# Minibinder variants against a Thiothrix hydrogenase maturation protease

The target is the hydrogenase maturation protease from Thiothrix.

Target sequence: MKTAIIGIGSPFGDDQAGWLALDALQQETWVKAQEAAGILTLQKLDRPGMSLLEHWHGYDHVMLIDAVISTQHAPGMLFKLQPEELALLEFPTSSHGFGIAEVLALGETLGLLPKQLDIWGVAVPFHNVDSNSLTTGIICTGVADVLDWK

Starting binder: PTEEEILAAKMKKMSKKERRELFDKASKLLGILIRRYERRSNIYGDLAALPTLDFLYKALNALYYNTYISN

Here is the predicted structure of the unmutated complex.
Amino acid sequence: MKTAIIGIGSPFGDDQAGWLALDALQQETWVKAQEAAGILTLQKLDRPGMSLLEHWHGYDHVMLIDAVISTQHAPGMLFKLQPEELALLEFPTSSHGFGIAEVLALGETLGLLPKQLDIWGVAVPFHNVDSNSLTTGIICTGVADVLDWK
Amino acid sequence: PTEEEILAAKMKKMSKKERRELFDKASKLLGILIRRYERRSNIYGDLAALPTLDFLYKALNALYYNTYISN
């Protein structure tokens, strides 16, 4: 079984949180061992859109990690999204209109979805951010829950 | 691999009937998505829609080729 964990993000502010989650995961001894064995791959993608269908090709299990505005979780906390919450990953403040729901619909129709797809959020606070900032104060927590899914 | 290569490999394993069924279903969804993203680009000037449009056009072309042209 080949697994990919994909951190989705961009270089601006708290939108880096999915990438920071991957950095935290990469420090774990278990993750390093699985990568060395060739059964786990970690990828950072910059706003991939529909290209997710290409990037996850060949993996049996794909885990996406993306920043989600949340008032219910402490900033930096990883939490698993339920299927009914997937509309929140359509990047509700984005004028692009890109959303995971469109990727999932096309992937289902074309038969390009992985056998298992799990989606995780990294909590970020709602705030009026400097959209050009390259820094964030997010410190990821709860990465052990991602690792404990097996 | 590219979306075109992935689709070609997948469709080569399908019967001609299965390919036509896939094309009919997928072209409807692709048509909706293409119209949606063309409106964002053409009417609202959202140039960030262009990479998605490129993906969608290539997917539609690959499906057509592998349904009606390729053996």
């Amino acid at each position: 079984m080949k697994t990919a964990i994909i951190g989705i993000g961009s270089p601006f502010g708290d939108d880096q949180a999915g990438w920071l989650a991957l950095d935290a995961l990469q420090q774990e001894t278990w993750v390093k061992a699985q990568e060395a064995a060739g059964i786990l791959t970690l990828q950072k993608l910059d706003r991939p859109g529909m290209s997710l269908l290409e990037h996850w090709h060949g993996y049996d299990h794909v885990m996406l990690i993306d920043a989600v505005i949340s008032t219910q979780h402490a900033p930096g906390m990883l939490f698993k999204l339920q299927p009914e919450e997937l509309a929140l990953l359509e990047f509700p403040t984005s004028s692009h209109g890109f959303g995971i729901a469109e990727v999932l619909a096309l992937g289902e129709t074309l038969g390009l979805l992985p056998k298992q797809l799990d989606i995780w959020g990294v909590a970020v606070p709602f705030h009026n951010v400097d959209s050009n900032s390259l820094t964030t104060g997010i410190i990821c927590t709860g990465v052990a829950d991602v690792l404990d899914w097996k | 691999p590219t979306e075109e290569e992935i689709l070609a490999a997948k469709m080569k394993k399908m019967s001609k009937k299965e390919r036509r069924e896939l094309f009919d279903k997928a072209s409807k969804l692709l048509g909706i998505l293409i119209r949606r993203y063309e409106r964002r680009s053409n009417i609202y000037g959202d140039l960030a829609a262009l990479p998605t449009l490129d993906f969608l056009y290539k997917a539609l072309n690959a499906l057509y080729y592998n349904t009606y042209i390729s053996n």

All structures and binding effects described here are computed predictions, and none is an experimental measurement.

## Nonpolar side chains across the binder's helices

The first variant carries L22N in helix 2 of the binder, and predicted affinity falls relative to the starting design, which remains the parent. Asparagine puts a polar amide in place of a hydrophobic side chain and is less suited to a helix. Either could matter, but neither design is placed reliably on the target, so no particular contact can be blamed.

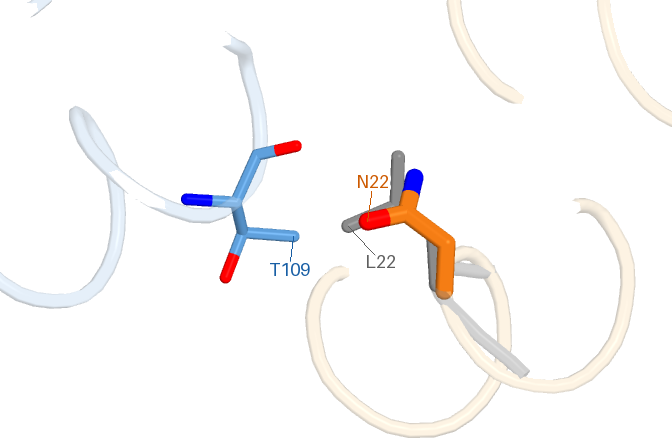
Binder mutation L22N near target T109, with the old binder overlaid on the new pose, the old side chain in gray, the new one in orange and the target residue in blue. Each close-up shows one of several predicted models, with close polar atoms joined by dashes; the description keeps to bonds found in a majority of the models.

L63K, in helix 3, is inferior to the parent by the score. A flexible, positively charged side chain replaces leucine, which could be costly in nonpolar surroundings. The binding geometry is uncertain before and after, so this remains a guess, and L63 stays.

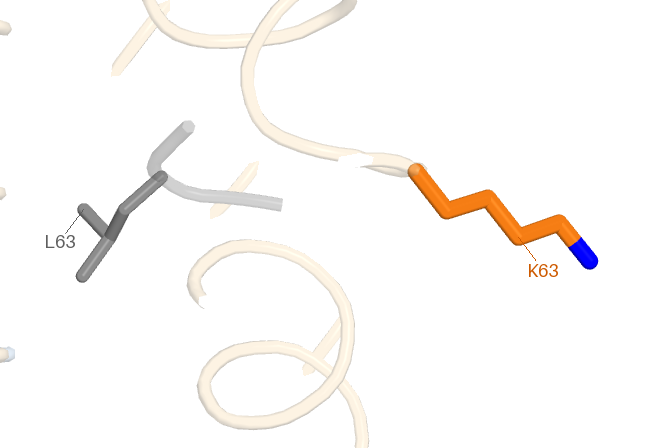
Binder mutation L63K, with the old binder overlaid on the new pose and no target residue near enough to draw.

Combining I6N in helix 1 with A26F in helix 2 is expected to reduce affinity. One mutation removes hydrophobic surface while the other adds a large ring. There are no dependable contacts to compare, and the two effects cannot be separated. Neither mutation is kept.

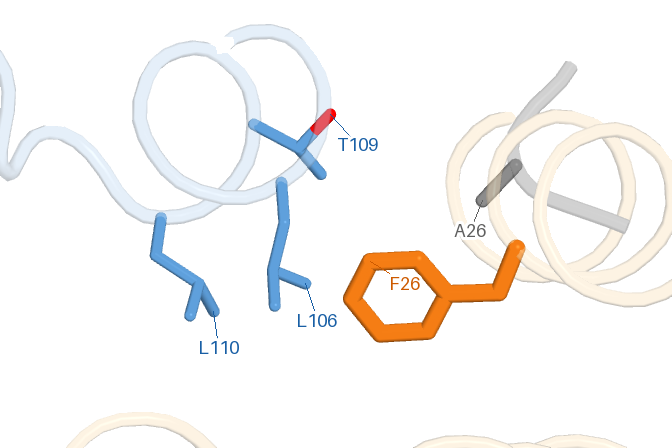
Binder mutation A26F with target L106, T109 and L110, the old binder superimposed on the new pose.

With F55M in helix 3, predicted affinity falls. Methionine is still hydrophobic, but it is more flexible than phenylalanine and lacks its broad, flat face. The ring may therefore be useful, although neither design docks with enough certainty to show how. F55 is retained.

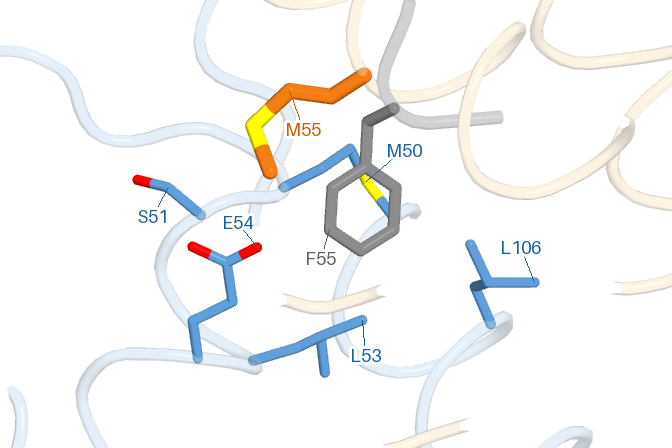
Binder mutation F55M among target M50, S51, L53, E54 and L106.

The helix 1 variant L7F is inferior by the score and is set aside. This time an aromatic ring is added, and the way the binder sits on the target remains unresolved. Extra hydrophobic bulk does not appear to help here, but contacts cannot say why.

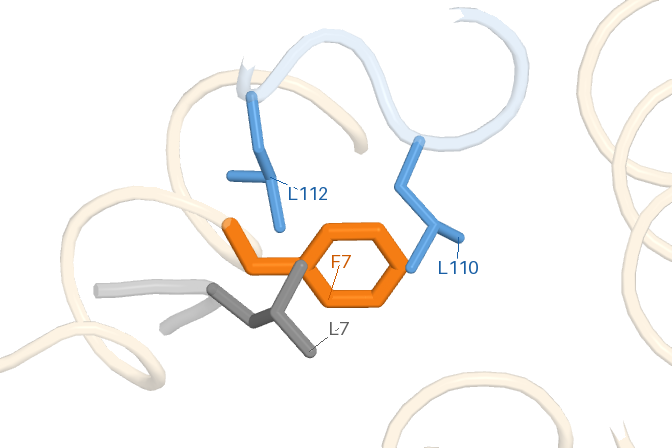
Binder mutation L7F with target L110 and L112.

## Binder helix 2 and the target helix around L106

L30I, in helix 2, makes predicted affinity rise sharply, and the variant becomes the parent. The binder now has a well-defined placement, in which I30 rests against target L106. Leucine and isoleucine are equal in size and both hydrophobic, but isoleucine branches closer to the backbone. That shape plausibly fits better against the target leucine, or settles helix 2 within the binder. The earlier placement is too uncertain for a direct comparison.

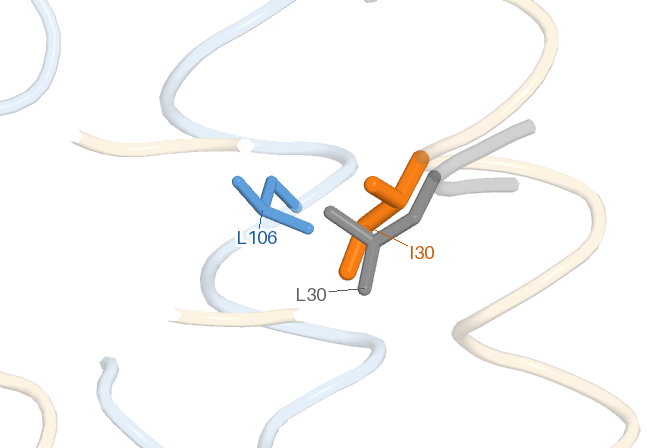
Binder mutation L30I beside target L106.

Adding R36K, further along the same helix, is expected to enhance affinity greatly. R36 forms a salt bridge with target E102, and K36 keeps that bridge while also packing against the glutamate. Elsewhere, an unfavorable approach between the negative charges of binder E4 and target E54 disappears. The slimmer lysine may let the surfaces fit more closely without giving up the charge pairing. The parent now carries L30I and R36K.

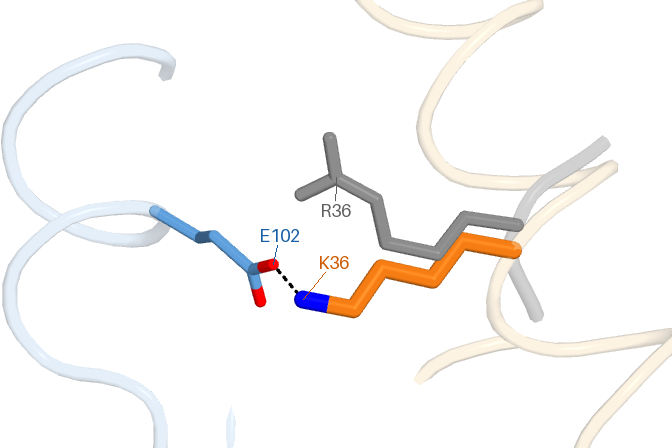
Binder mutation R36K beside target E102.

A26Y is far inferior to this parent by the score. A26 only grazes target T109 and L110, and with tyrosine in its place the binder no longer docks reliably. The likely reading is that alanine occupies a tight space where a ring cannot fit, which also agrees with the earlier variant containing A26F. A light contact need not mean there is room to fill, and A26 stays.

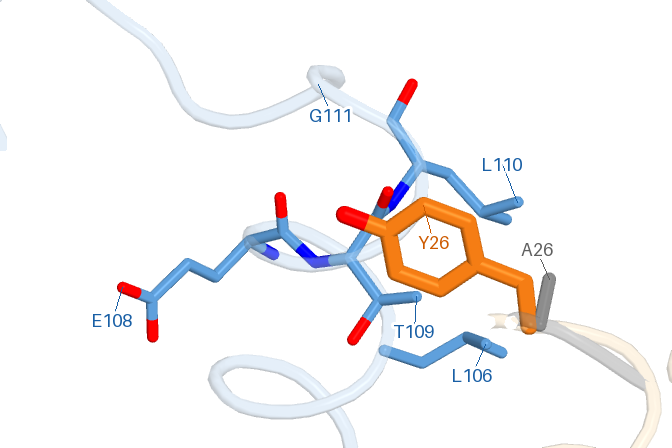
Binder mutation A26Y, overlaid on the parent's pose, with target L106, E108, T109, L110 and G111.

## The rim of the interface and the patch at target T109

Predicted affinity falls with I6E in helix 1. I6 packs against target H57, and glutamate preserves that contact while adding a hydrogen bond. Binder P1 trades its packing on H57 for a backbone hydrogen bond, and binder L22 and A48 gain contacts with target T109 and R47, respectively. However, binder E3 loses its backbone hydrogen bond to target E54, and binder K10 leaves target G111. These losses, or the cost of partly burying a charge, may outweigh the gains. The parent keeps I6.

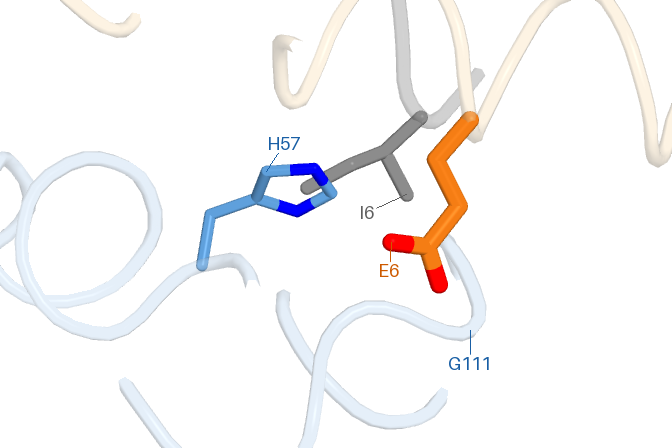
Binder mutation I6E with target H57 and G111, the old binder overlaid on the new pose.

A48G, in helix 3, leaves predicted affinity essentially unchanged. The alanine brushes target S95 and G97, whereas glycine makes no lasting contact. The methyl group seems to contribute little, and the mutation is not carried forward.

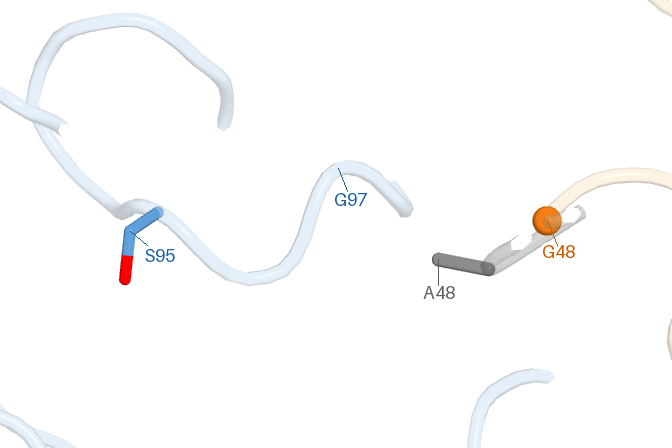
Binder mutation A48G near target S95 and G97.

The helix 2 mutation K25I is expected to reduce affinity severely. K25 lies against target T109 in the parent, but the variant has no trustworthy bound arrangement. Lysine can pack with its long carbon chain while leaving its charged tip in water. A shorter, branched isoleucine may be unable to meet the partly polar threonine in the same way. K25 is retained.

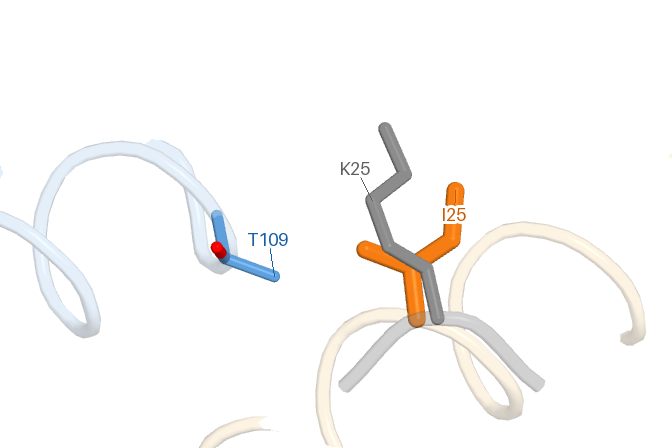
Binder mutation K25I beside target T109, with the variant overlaid on the parent's pose.

T2S, in the binder's N-terminal loop, is about level with the parent by the score. Both threonine and serine make only glancing contact with target E54. The hydroxyl is preserved and the lost methyl appears dispensable, so the parent stays as it is.

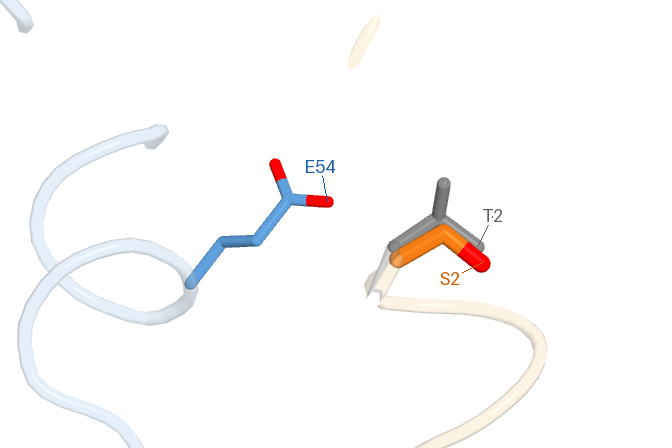
Binder mutation T2S near target E54.

When A26L in helix 2 is paired with L63V in helix 3, predicted affinity falls steeply. In the parent, A26 skims target T109 and L110, and L63 packs against that same L110. The variant cannot be placed with confidence. Leucine may crowd position 26, as the rings seem to, while valine may be too short to reach the target from position 63. Either or both could be responsible, and both are dropped.

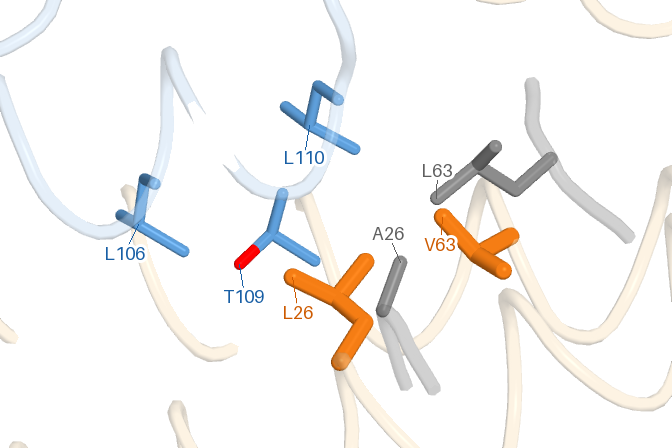
Binder mutations A26L and L63V with target L106, T109 and L110.

I6F gives a variant that is inferior by the score. Phenylalanine still contacts target H57, as isoleucine does, but the backbone hydrogen bond from binder E3 to target E54 is lost. So is the packing of binder K10 on target G111 and of binder L22 on target L110. The E3 and K10 losses also occur with I6E, suggesting that isoleucine helps seat helix 1 so that its neighbors can reach the target. I6 again stays.

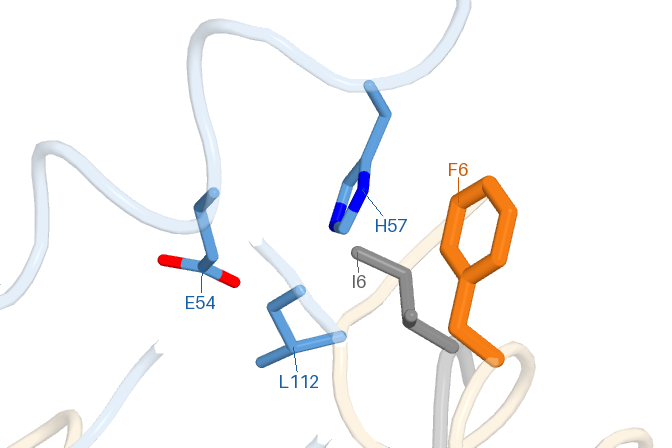
Binder mutation I6F with target E54, H57 and L112.

D46L, in the loop between helices 2 and 3, is expected to reduce affinity by a wide margin and is rejected. D46 has only a marginal contact with target S94, and leucine has no persistent partner. Binder Y37 gains packing on target F98, while binder L22 and F55 lose contact with target L110 and S51, respectively. These shifts do not readily explain so large an effect. Aspartate often stabilizes turns and helix starts, so its role may lie in the binder's own shape.

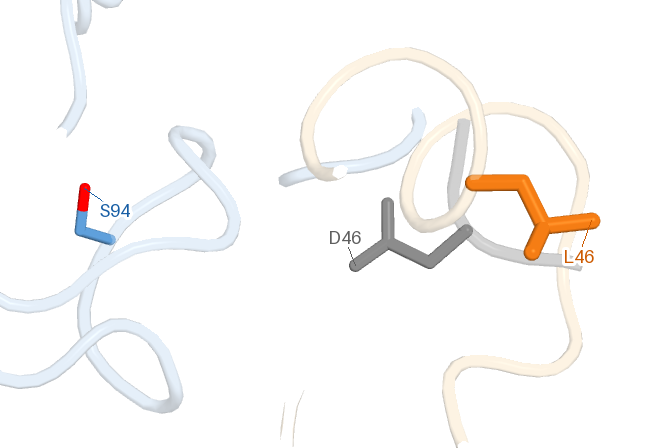
Binder mutation D46L near target S94.

## The contact at target E54 and the length of binder helix 2

With E3I in helix 1 and F23Y in helix 2 together, predicted affinity rises. E3 packs against target E54 and makes a backbone hydrogen bond to it, but also brings like charges together. I3 keeps both contacts without that repulsion, and binder I6 now reaches target E54 and L112 as well. In exchange, binder E4 again approaches the negative charge of E54, and binder T52 loses its packing on target M50.

Position 23 has no regular contact with the target as either phenylalanine or tyrosine. The contacts thus suggest a mechanism at position 3, but no variant separates the mutations, and the gain belongs to the pair. Both enter the parent.

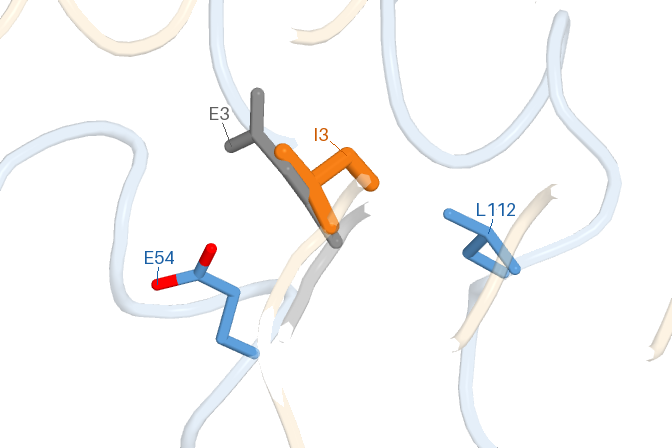
Binder mutation E3I with target E54 and L112.

I43D, in helix 2, makes no appreciable difference to predicted affinity. Neither side chain engages the target consistently, which probably explains why a switch from hydrophobic to charged is tolerated. The mutation is not adopted.

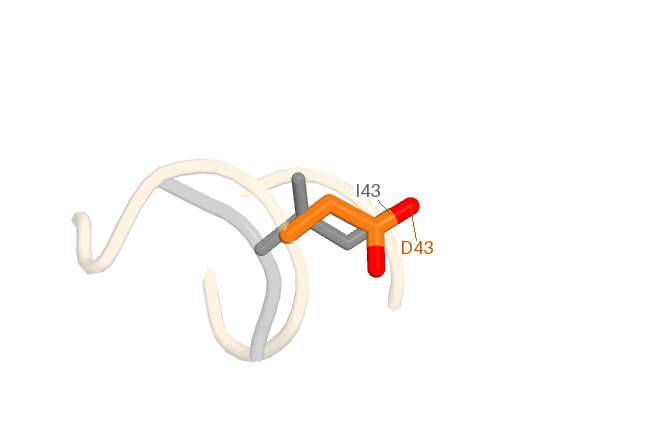
Binder mutation I43D, with no target residue near enough to draw.

A variant with P1H at the N-terminus and L29S in helix 2 roughly ties with the parent by the score. H1 packs against target H57, as P1 does. L29 lies against target A105 and L106, whereas serine only brushes target T109, and binder L22 also loses contact with target L110. The contacts do not explain why this lost packing goes unpenalized. Each mutation may be neutral, or one may offset the other, and neither is kept.

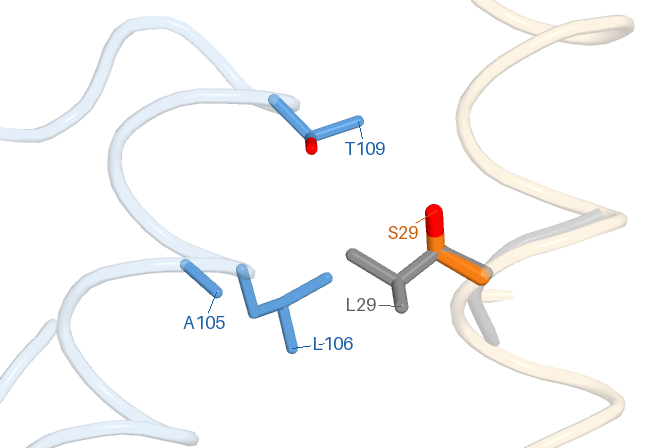
Binder mutation L29S with target A105, L106 and T109.

## The interface as a whole

The best design carries L30I, R36K, E3I and F23Y. It is far superior to the starting binder by the score, and its interface is predicted with confidence.

Final binder: PTIEEILAAKMKKMSKKERRELYDKASKLIGILIRKYERRSNIYGDLAALPTLDFLYKALNALYYNTYISN

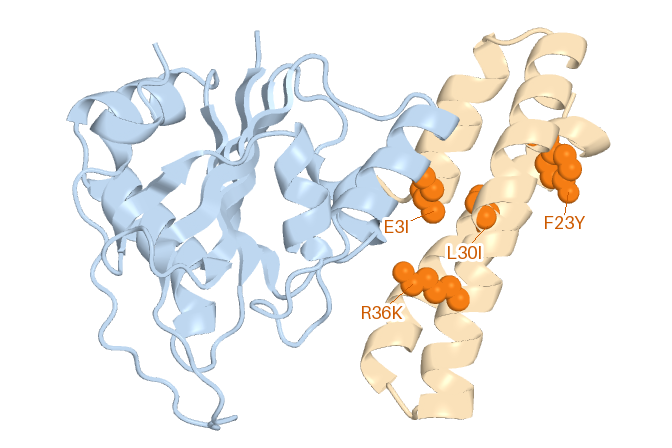
The whole final complex, with the target in pale blue, the binder in pale orange and the side chains that differ from the start as orange spheres.

The predictions favor a binder whose helix 2 fits closely along the target helix spanning E102 to L110. The clearest preferences are isoleucine at binder position 30, against target L106, and lysine at 36, paired with target E102. Binder L33 and Y37 also pack around that glutamate, with Y37 adding a hydrogen bond, although neither is varied. Near target T109 and L110, the favored binder residues are a small alanine at 26, a long lysine at 25 and hydrophobic leucines at 22 and 63.

On the target patch from M50 to H57, the predictions favor an aromatic F55 in the binder, lying across target M50, S51, L53 and E54, and isoleucine at position 6 against target H57. An uncharged residue at binder position 3 appears to suit the acidic target E54, though I3 is tested only alongside Y23. The single mutations at 22, 55 and 63 are weaker evidence, since their parent has no reliable placement.

The changes to avoid, by these predictions, are added bulk at binder position 26, isoleucine at 25, glutamate or phenylalanine at 6, phenylalanine at 7, polar replacements at 22 and 63, and leucine in place of the loop residue D46. Positions 2, 43 and 48 tolerate the mutations tried, as do 1 and 29 when changed together. Overall, the modelled interface favors closely matched side-chain shapes and compatible charges over added hydrophobic bulk.